User: A tryptophan lies among the aromatic side chains at this site on an SRPBCC domain-containing protein. I want to understand how mutations in a 69-residue minibinder affect its fit there.

The target: MKELFKTDNHLEPILIVDYEINANCNSVYHAWTELEVFKKWFCPTGFSIVQAEMDLKVGGYFRIHMKSPEGEIYPTKGEYILLDKPNRLVYRDSWDDNRENNEPIITEIIFESLGNKTLMKVYSSFATEKQKENVLSLGITDGWKMFFENLNRVFKEQV

The starting binder: ELVIDAPVTRANRPAVLRAINERAVDALGDPGVASFILAHEFQRQFGDPGNPAWPEGEVRRFRVRLRRR

Here is the predicted structure of the unmutated complex.
């Protein structure tokens, strides 16, 4: 159904961004769940990937560690909570290091079919109102838009 | 090169973070890259809200170095 993923220890999910992708839902879901495709787009423009892993199962993790042109490491991690191909994907979104107070954001991606295109919807469920305020003040929507522009480029180049 | 070194309290955080984001966007020319860098750096330096090591009135300095594009 259309009910979003919820847990007792996180706030109600909110829509962060929706974005149209020029590929059908199976292809878009595949781009999130096949490591060699995921690596092509889940990285900021100009950054390189120095470590990439994916264990595609509930309780498994993806790890994409990115390096800026200046040499700084950005260690992203996601723990899969729900894999409902091709309709939705839910994971705990966090940083992959031993930093203190690294409370995950619950990220839910809904893939709505537009025929040969997909409307992706990203929902975030924050641990606290203060986490939400911080992340929104730092422009999380623009970060997702950048990644999704990269994703659209992958489909343009492969078609 | 832009060096940001800004005083932050728990009370002024939203306004300070928005101002820092605007400066980073201007320096990098890419709102998405700016957001990604700052999300990592802020969380790494201060942790998530509710961090018991940051008392309500304490001033801390957020520091980041950005290379202009």
């Amino acid at each position: 159904m259309k009910e979003l993923f919820k847990t007792d220890n996180h706030l109600e999910p909110i829509l962060i961004v929706d974005y149209e992708i020029n590929a059908n839902c199976n292809s878009v879901y595949h781009a999130w769940t096949e490591l060699e495709v995921f690596k092509k787009w889940f990285c900021p423009t100009g950054f390189s990937i120095v470590q990439a892993e994916m264990d595609l199962k509930v309780g498994g993790y993806f790890r994409i560690h990115m390096k800026s042109p200046e040499g700084e490491i950005y260690p992203t991690k996601g723990e899969y909570i729900l894999l409902d191909k091709p309709n939705r994907l839910v994971y705990r979104d966090s940083w992959d290091d031993n930093r203190e107070n690294n409370e995950p954001i619950i990220t839910e991606i809904i893939f709505e079919s537009l025929g040969n295109k997909t409307l992706m919807k990203v929902y975030s469920s924050f641990a606290t109102e203060k986490q939400k305020e911080n992340v929104l003040s730092l422009g999380i929507t623009d970060g997702w838009k950048m990644f999704f522009e990269n994703l659209n480029r992958v489909f343009k180049e492969q078609v | 090169e832009l060096v940001i070194d800004a005083p932050v309290t728990r009370a002024n955080r939203p306004a300070v973070l928005r101002a820092i984001n605007e400066r980073a966007v201007d320096a990098l020319g890419d709102p998405g890259v700016a957001s990604f860098i700052l999300a990592h750096e802020f969380q790494r330096q201060f942790g998530d809200p509710g961090n018991p090591a940051w008392p309500e009135g304490e001033v801390r300095r957020f520091r980041v170095r950005l290379r202009r594009r």

Reply: Every structure and binding outcome here is computed, not measured. Each variant is built on the incumbent, the best design so far, and compared with it.

User: Does the P14->V, N21->R variant enhance binding to the target?

Reply: Yes, it is predicted to enhance binding. Both positions are in the first helix. R21 keeps the asparagine's hydrogen bond to the backbone of target L138, and also reaches G139 and forms a salt bridge with D142. V14 only grazes target E133, which the proline rested against, but removing a proline may steady the helix. Either mutation could be responsible, and both carry forward.

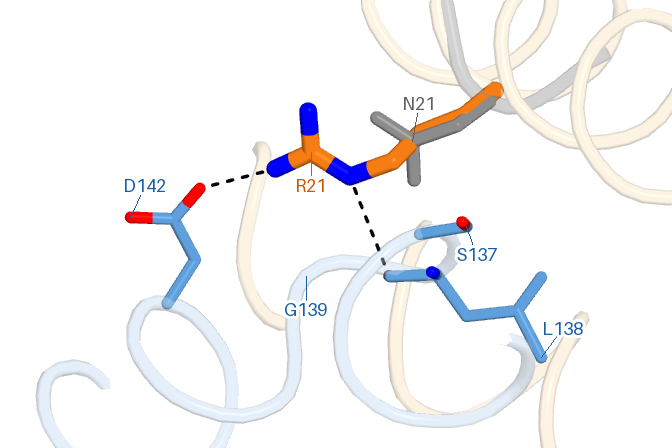
N21->R beside target S137, L138, G139 and D142, with the old side chain gray, the new one orange and the target's residues blue. In every panel, a dashed line is a polar contact in that particular model; the discussion ignores those that don't recur across predictions.

User: I need a binder at least as good as the incumbent. Does R13->K with R44->L clear that bar?

Reply: No, it is predicted to fall short. In the first helix, K13 keeps the arginine's bonds to target E133 and N134 but loses touch with K130. In the second, L44 lies against target R99 as the arginine did. Binder Q43 loses its hydrogen bond to R99, so the cost may be indirect.

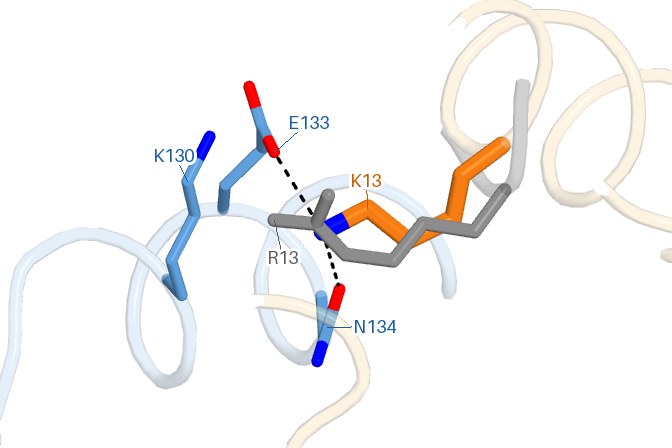
R13->K with target K130, E133 and N134.

User: How would L17->K with H40->I change the interaction?

Reply: It would weaken it greatly in the model, leaving no reliable pose. L17, in the first helix, packs against target N134 and L138, where a charge seems ill suited. H40, in the second, sits against target Y74 and W95 and hydrogen-bonds to R99 and the I73 backbone. An isoleucine side chain cannot make such bonds.

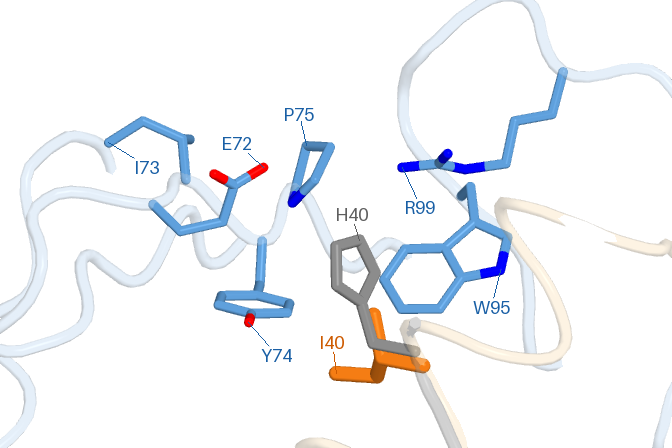
H40->I with target E72, I73, Y74, P75, W95 and R99.

User: Assess whether S35->L with G47->S is likely to gain or lose affinity.

Reply: It is likely to lose a great deal, with no convincing complex predicted. S35, in the second helix, hydrogen-bonds to the backbone of target L138 and G139. Leucine lacks the hydroxyl and probably crowds that spot. G47 only brushes target E100 and N101, but its loop may need glycine's flexibility.

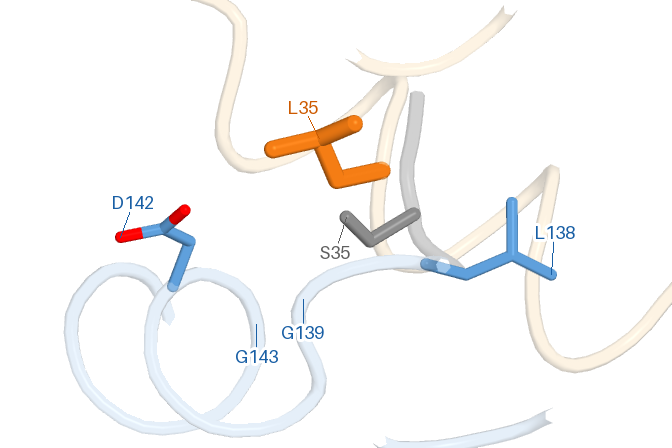
S35->L with target L138, G139, D142 and G143.

User: Does R21->V with N51->D enhance binding?

Reply: No, predicted binding is about the same, and the incumbent stays. V21 still touches target L138 but gives up the backbone hydrogen bond and the D142 salt bridge. In the loop, D51 loses the asparagine's contact with target N101. Binder F42 gains packing on target N134 and L138, which may compensate. The salt bridge therefore looks dispensable.

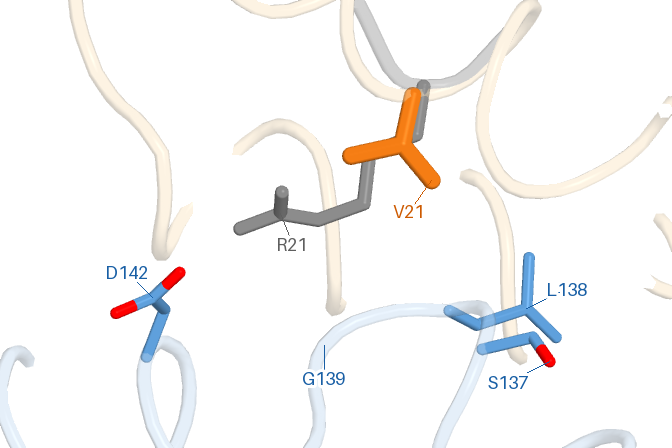
R21->V with target S137, L138, G139 and D142.

User: Is I37->V with L38->M at least as good as the incumbent?

Reply: No, the prediction puts it below. In the second helix, I37 spans target F47 and Y74, while the shorter valine reaches only Y74. M38 scarcely meets target L138, which the leucine packed against. Binder Q43 also loses its bonds to target R99 and N101. Both replacements are hydrophobic, so shape seems to matter too.

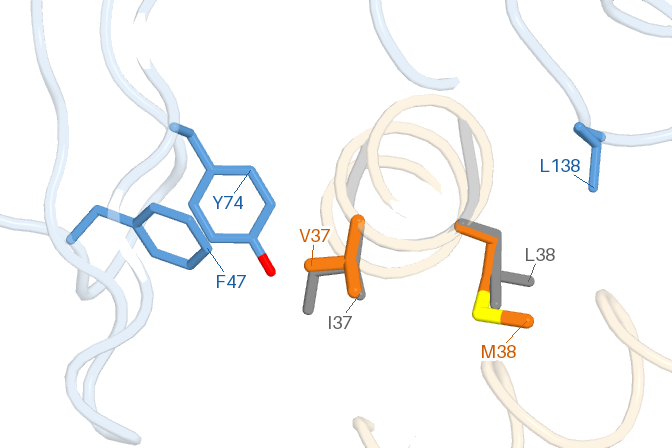
I37->V and L38->M with target F47, Y74 and L138.

User: What would A39->S with Q43->L do to the interaction?

Reply: It likely wouldn't change predicted binding, so neither mutation is kept. Both are in the second helix, where position 39 barely meets the target as alanine or serine. L43 gives up the glutamine's hydrogen bonds to target R99 and N101, and binder H40 loses its bonds to R99. The contacts don't explain why this is tolerated, but it cautions against blaming other setbacks on those bonds alone.

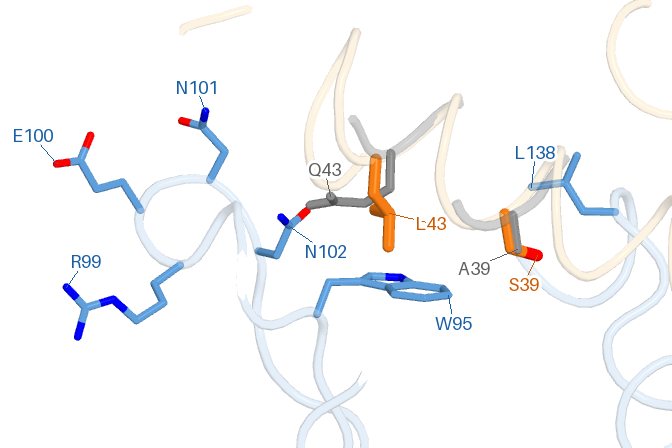
Q43->L and A39->S with target W95, R99, E100, N101, N102 and L138.

User: Is G32->D with E41->D likely to gain or lose affinity?

Reply: It is predicted to lose heavily, and no dependable pose emerges. G32, in the second helix, lies close to target D142, G143 and M146, so aspartate would add bulk and negative charge beside an acid. Further along, E41 already sits near the like charge of target E72, and D41 remains acidic. I suspect position 32, though it is not changed alone.

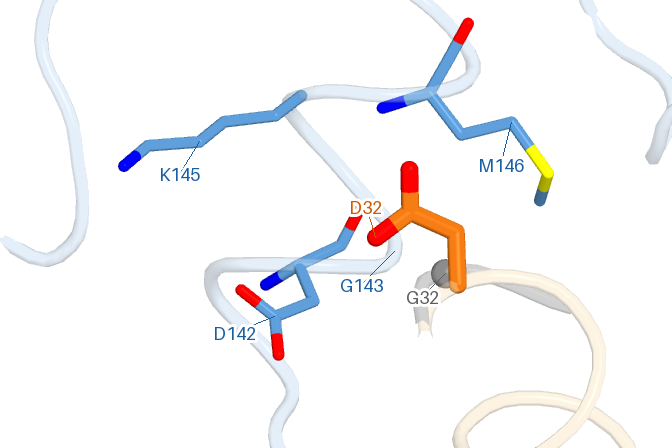
G32->D with target D142, G143, K145 and M146.

User: Does F36->A with Q43->A improve binding?

Reply: No, predicted binding drops sharply, with no trustworthy pose. From the second helix, F36 fills a largely hydrophobic pocket formed by target P44, F47, M66, Y74, T76, W95 and F147. Alanine would leave it mostly empty. Since Q43's hydrogen bonds to the target proved expendable in the leucine variant, the missing ring is the likelier cause.

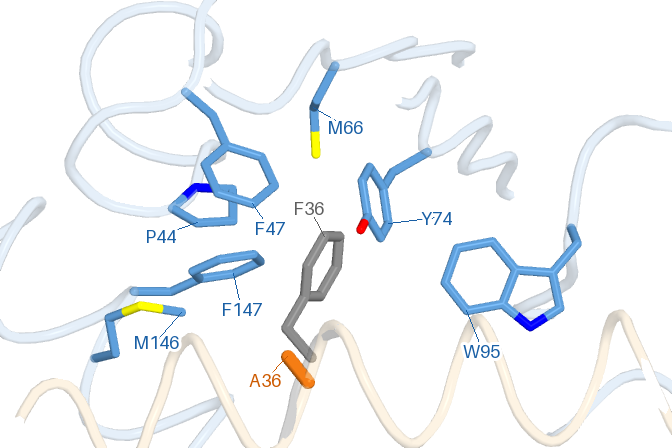
F36->A, with the variant laid onto the earlier design's pose, among target P44, F47, M66, Y74, W95, M146 and F147.

User: Does V14->A with P49->K match or beat the incumbent?

Reply: No, it is expected to fall short. A14 rests against target E133, which the valine only grazed. In the loop, P49 packs against target K130, Q131 and N134, whereas lysine leaves that patch and just brushes E103. Binder F36 also loses contact with target T76 and W95, suggesting that a rigid proline may help seat the whole binder.

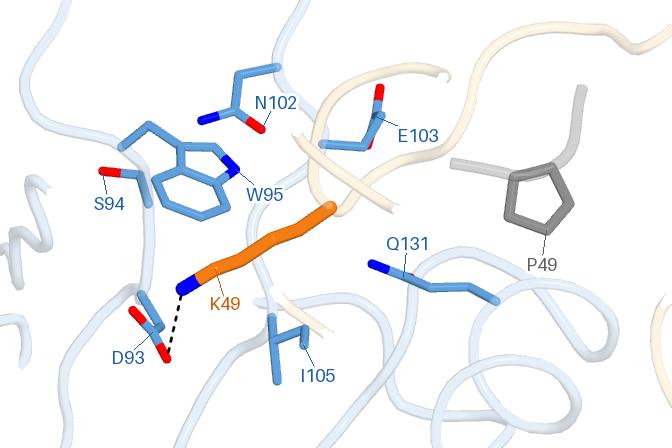
P49->K, with the old binder laid onto the new pose, near target D93, S94, W95, N102, E103, I105 and Q131.

User: How would V33->F with R65->N alter the interaction?

Reply: It would weaken it greatly, according to the prediction. V33, in the second helix, touches target F47 and M146, but phenylalanine keeps only F47, and binder F36 loses target T76 and W95. The larger ring may wedge F36 partly out of its pocket. Position 65, in the second strand, has no steady target contact either way, though it could affect the fold.

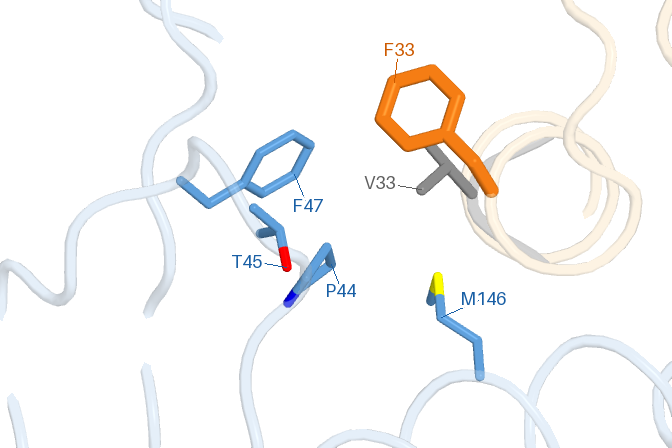
V33->F with target P44, T45, F47 and M146.

User: Assess the likely effect of F36->A with H40->P on affinity.

Reply: A large loss is predicted, and the binder finds no credible placement. Alanine again vacates the pocket. Proline removes the histidine that meets target Y74, W95 and R99, and probably distorts the second helix. Either could be enough.

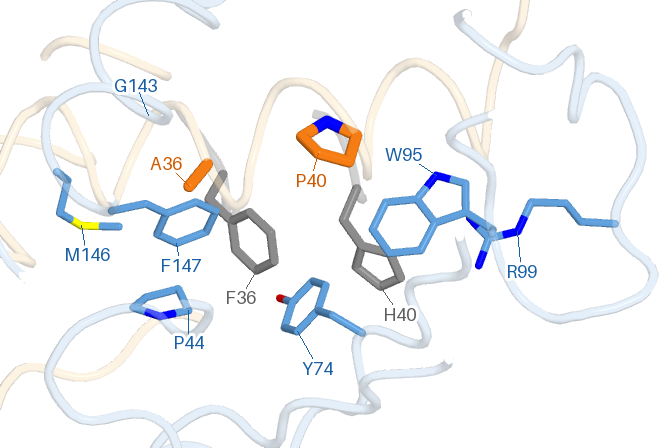
F36->A and H40->P with target P44, Y74, W95, R99, G143, M146 and F147.

User: Does R21->N with F46->P enhance binding?

Reply: No, it is predicted to reduce binding greatly. N21 keeps the hydrogen bond to target L138 and loses the D142 salt bridge, a loss the valine variant tolerated. F46, in the second helix, has no steady target contact, but proline there may deform the backbone. Consistent with that, nearby binder Q43 lets go of target R99 and N101.

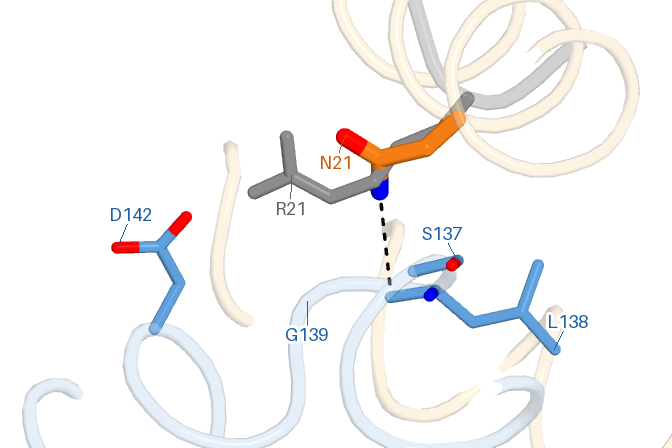
R21->N with target S137, L138, G139 and D142.

User: With the incumbent as the bar, does F36->Y with R67->E clear it?

Reply: No, it is predicted to bind less well. Y36 touches the same pocket residues as phenylalanine, but may pay for burying a hydroxyl. In the loop near the binder's C-terminus, E67 still contacts target E70, but an acid now faces an acid where arginine made a salt bridge. The two effects cannot be separated.

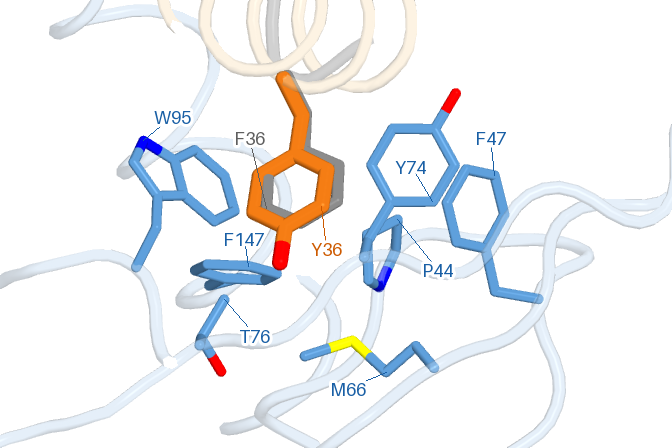
F36->Y with target P44, F47, M66, Y74, T76, W95 and F147.

User: How would E41->K with V59->T change the interaction?

Reply: It would strengthen it, in the model. Lysine in the second helix turns the repulsion with target E72 into a salt bridge, and neighboring binder H40 gains a hydrogen bond to E72. Position 59, in a loop, has no steady target contact before or after. The charge reversal is the more plausible cause, though it is not isolated, and both mutations enter the incumbent.

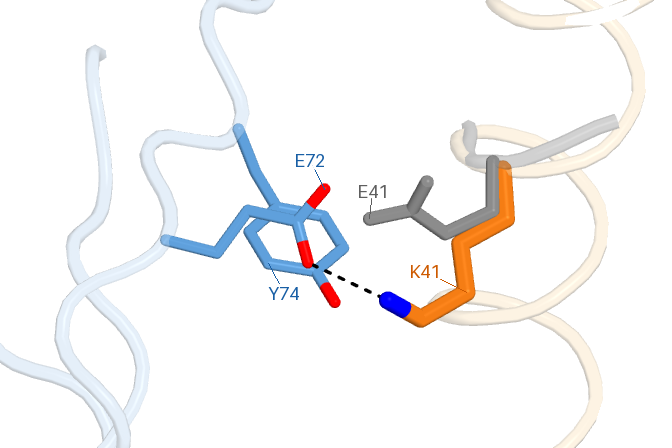
E41->K with target E72 and Y74.

User: Is F36->E with E56->N likely to gain or lose affinity?

Reply: It is likely to lose much of its predicted affinity, and no firm pose remains. Glutamate would bury a charge in the hydrophobic pocket. In the loop, asparagine also cannot keep E56's salt bridge with target K130.

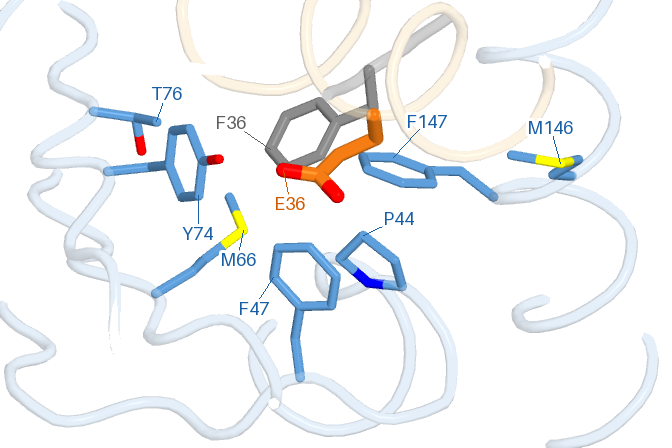
F36->E with target P44, F47, M66, Y74, T76, M146 and F147.

User: Which design comes out best?

Reply: The one carrying P14->V, N21->R, E41->K and V59->T. It is predicted to bind far better than the start, with a confidently modelled interface.

Its sequence: ELVIDAPVTRANRVAVLRAIRERAVDALGDPGVASFILAHKFQRQFGDPGNPAWPEGETRRFRVRLRRR

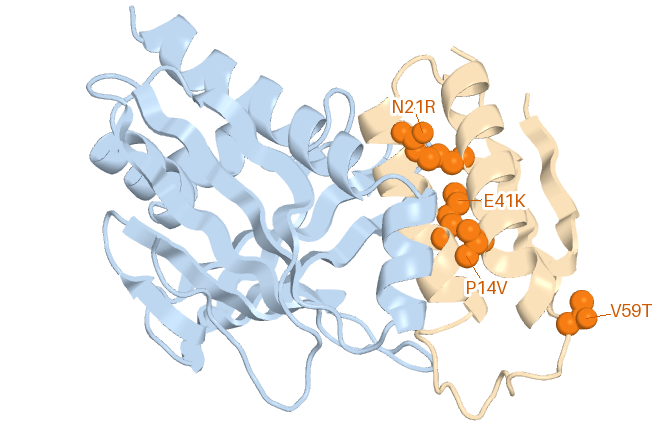
The whole final complex, with the target pale blue, the binder pale orange and the side chains that differ from the start as orange spheres.

User: What does this target want from a binder?

Reply: The evidence comes from paired mutations, so each assignment is an inference. The predictions favor a helix that places phenylalanine at 36 in the pocket lined by target F47, Y74 and W95. Around it they favor small G32 and S35, branched hydrophobic V33, I37 and L38, and histidine at 40. L17 and P49 extend the packing along the target helix running from K130 to L138.

At the rim they favor complementary charges: lysine at 41 for target E72, and perhaps arginine at 13 and 67 for target E133 and E70. Positions 21, 39, 43 and 51 look more forgiving.

They disfavor a small or charged residue at 36, extra bulk at 32, 33 or 35, acids facing the target's acids, and proline in the second helix.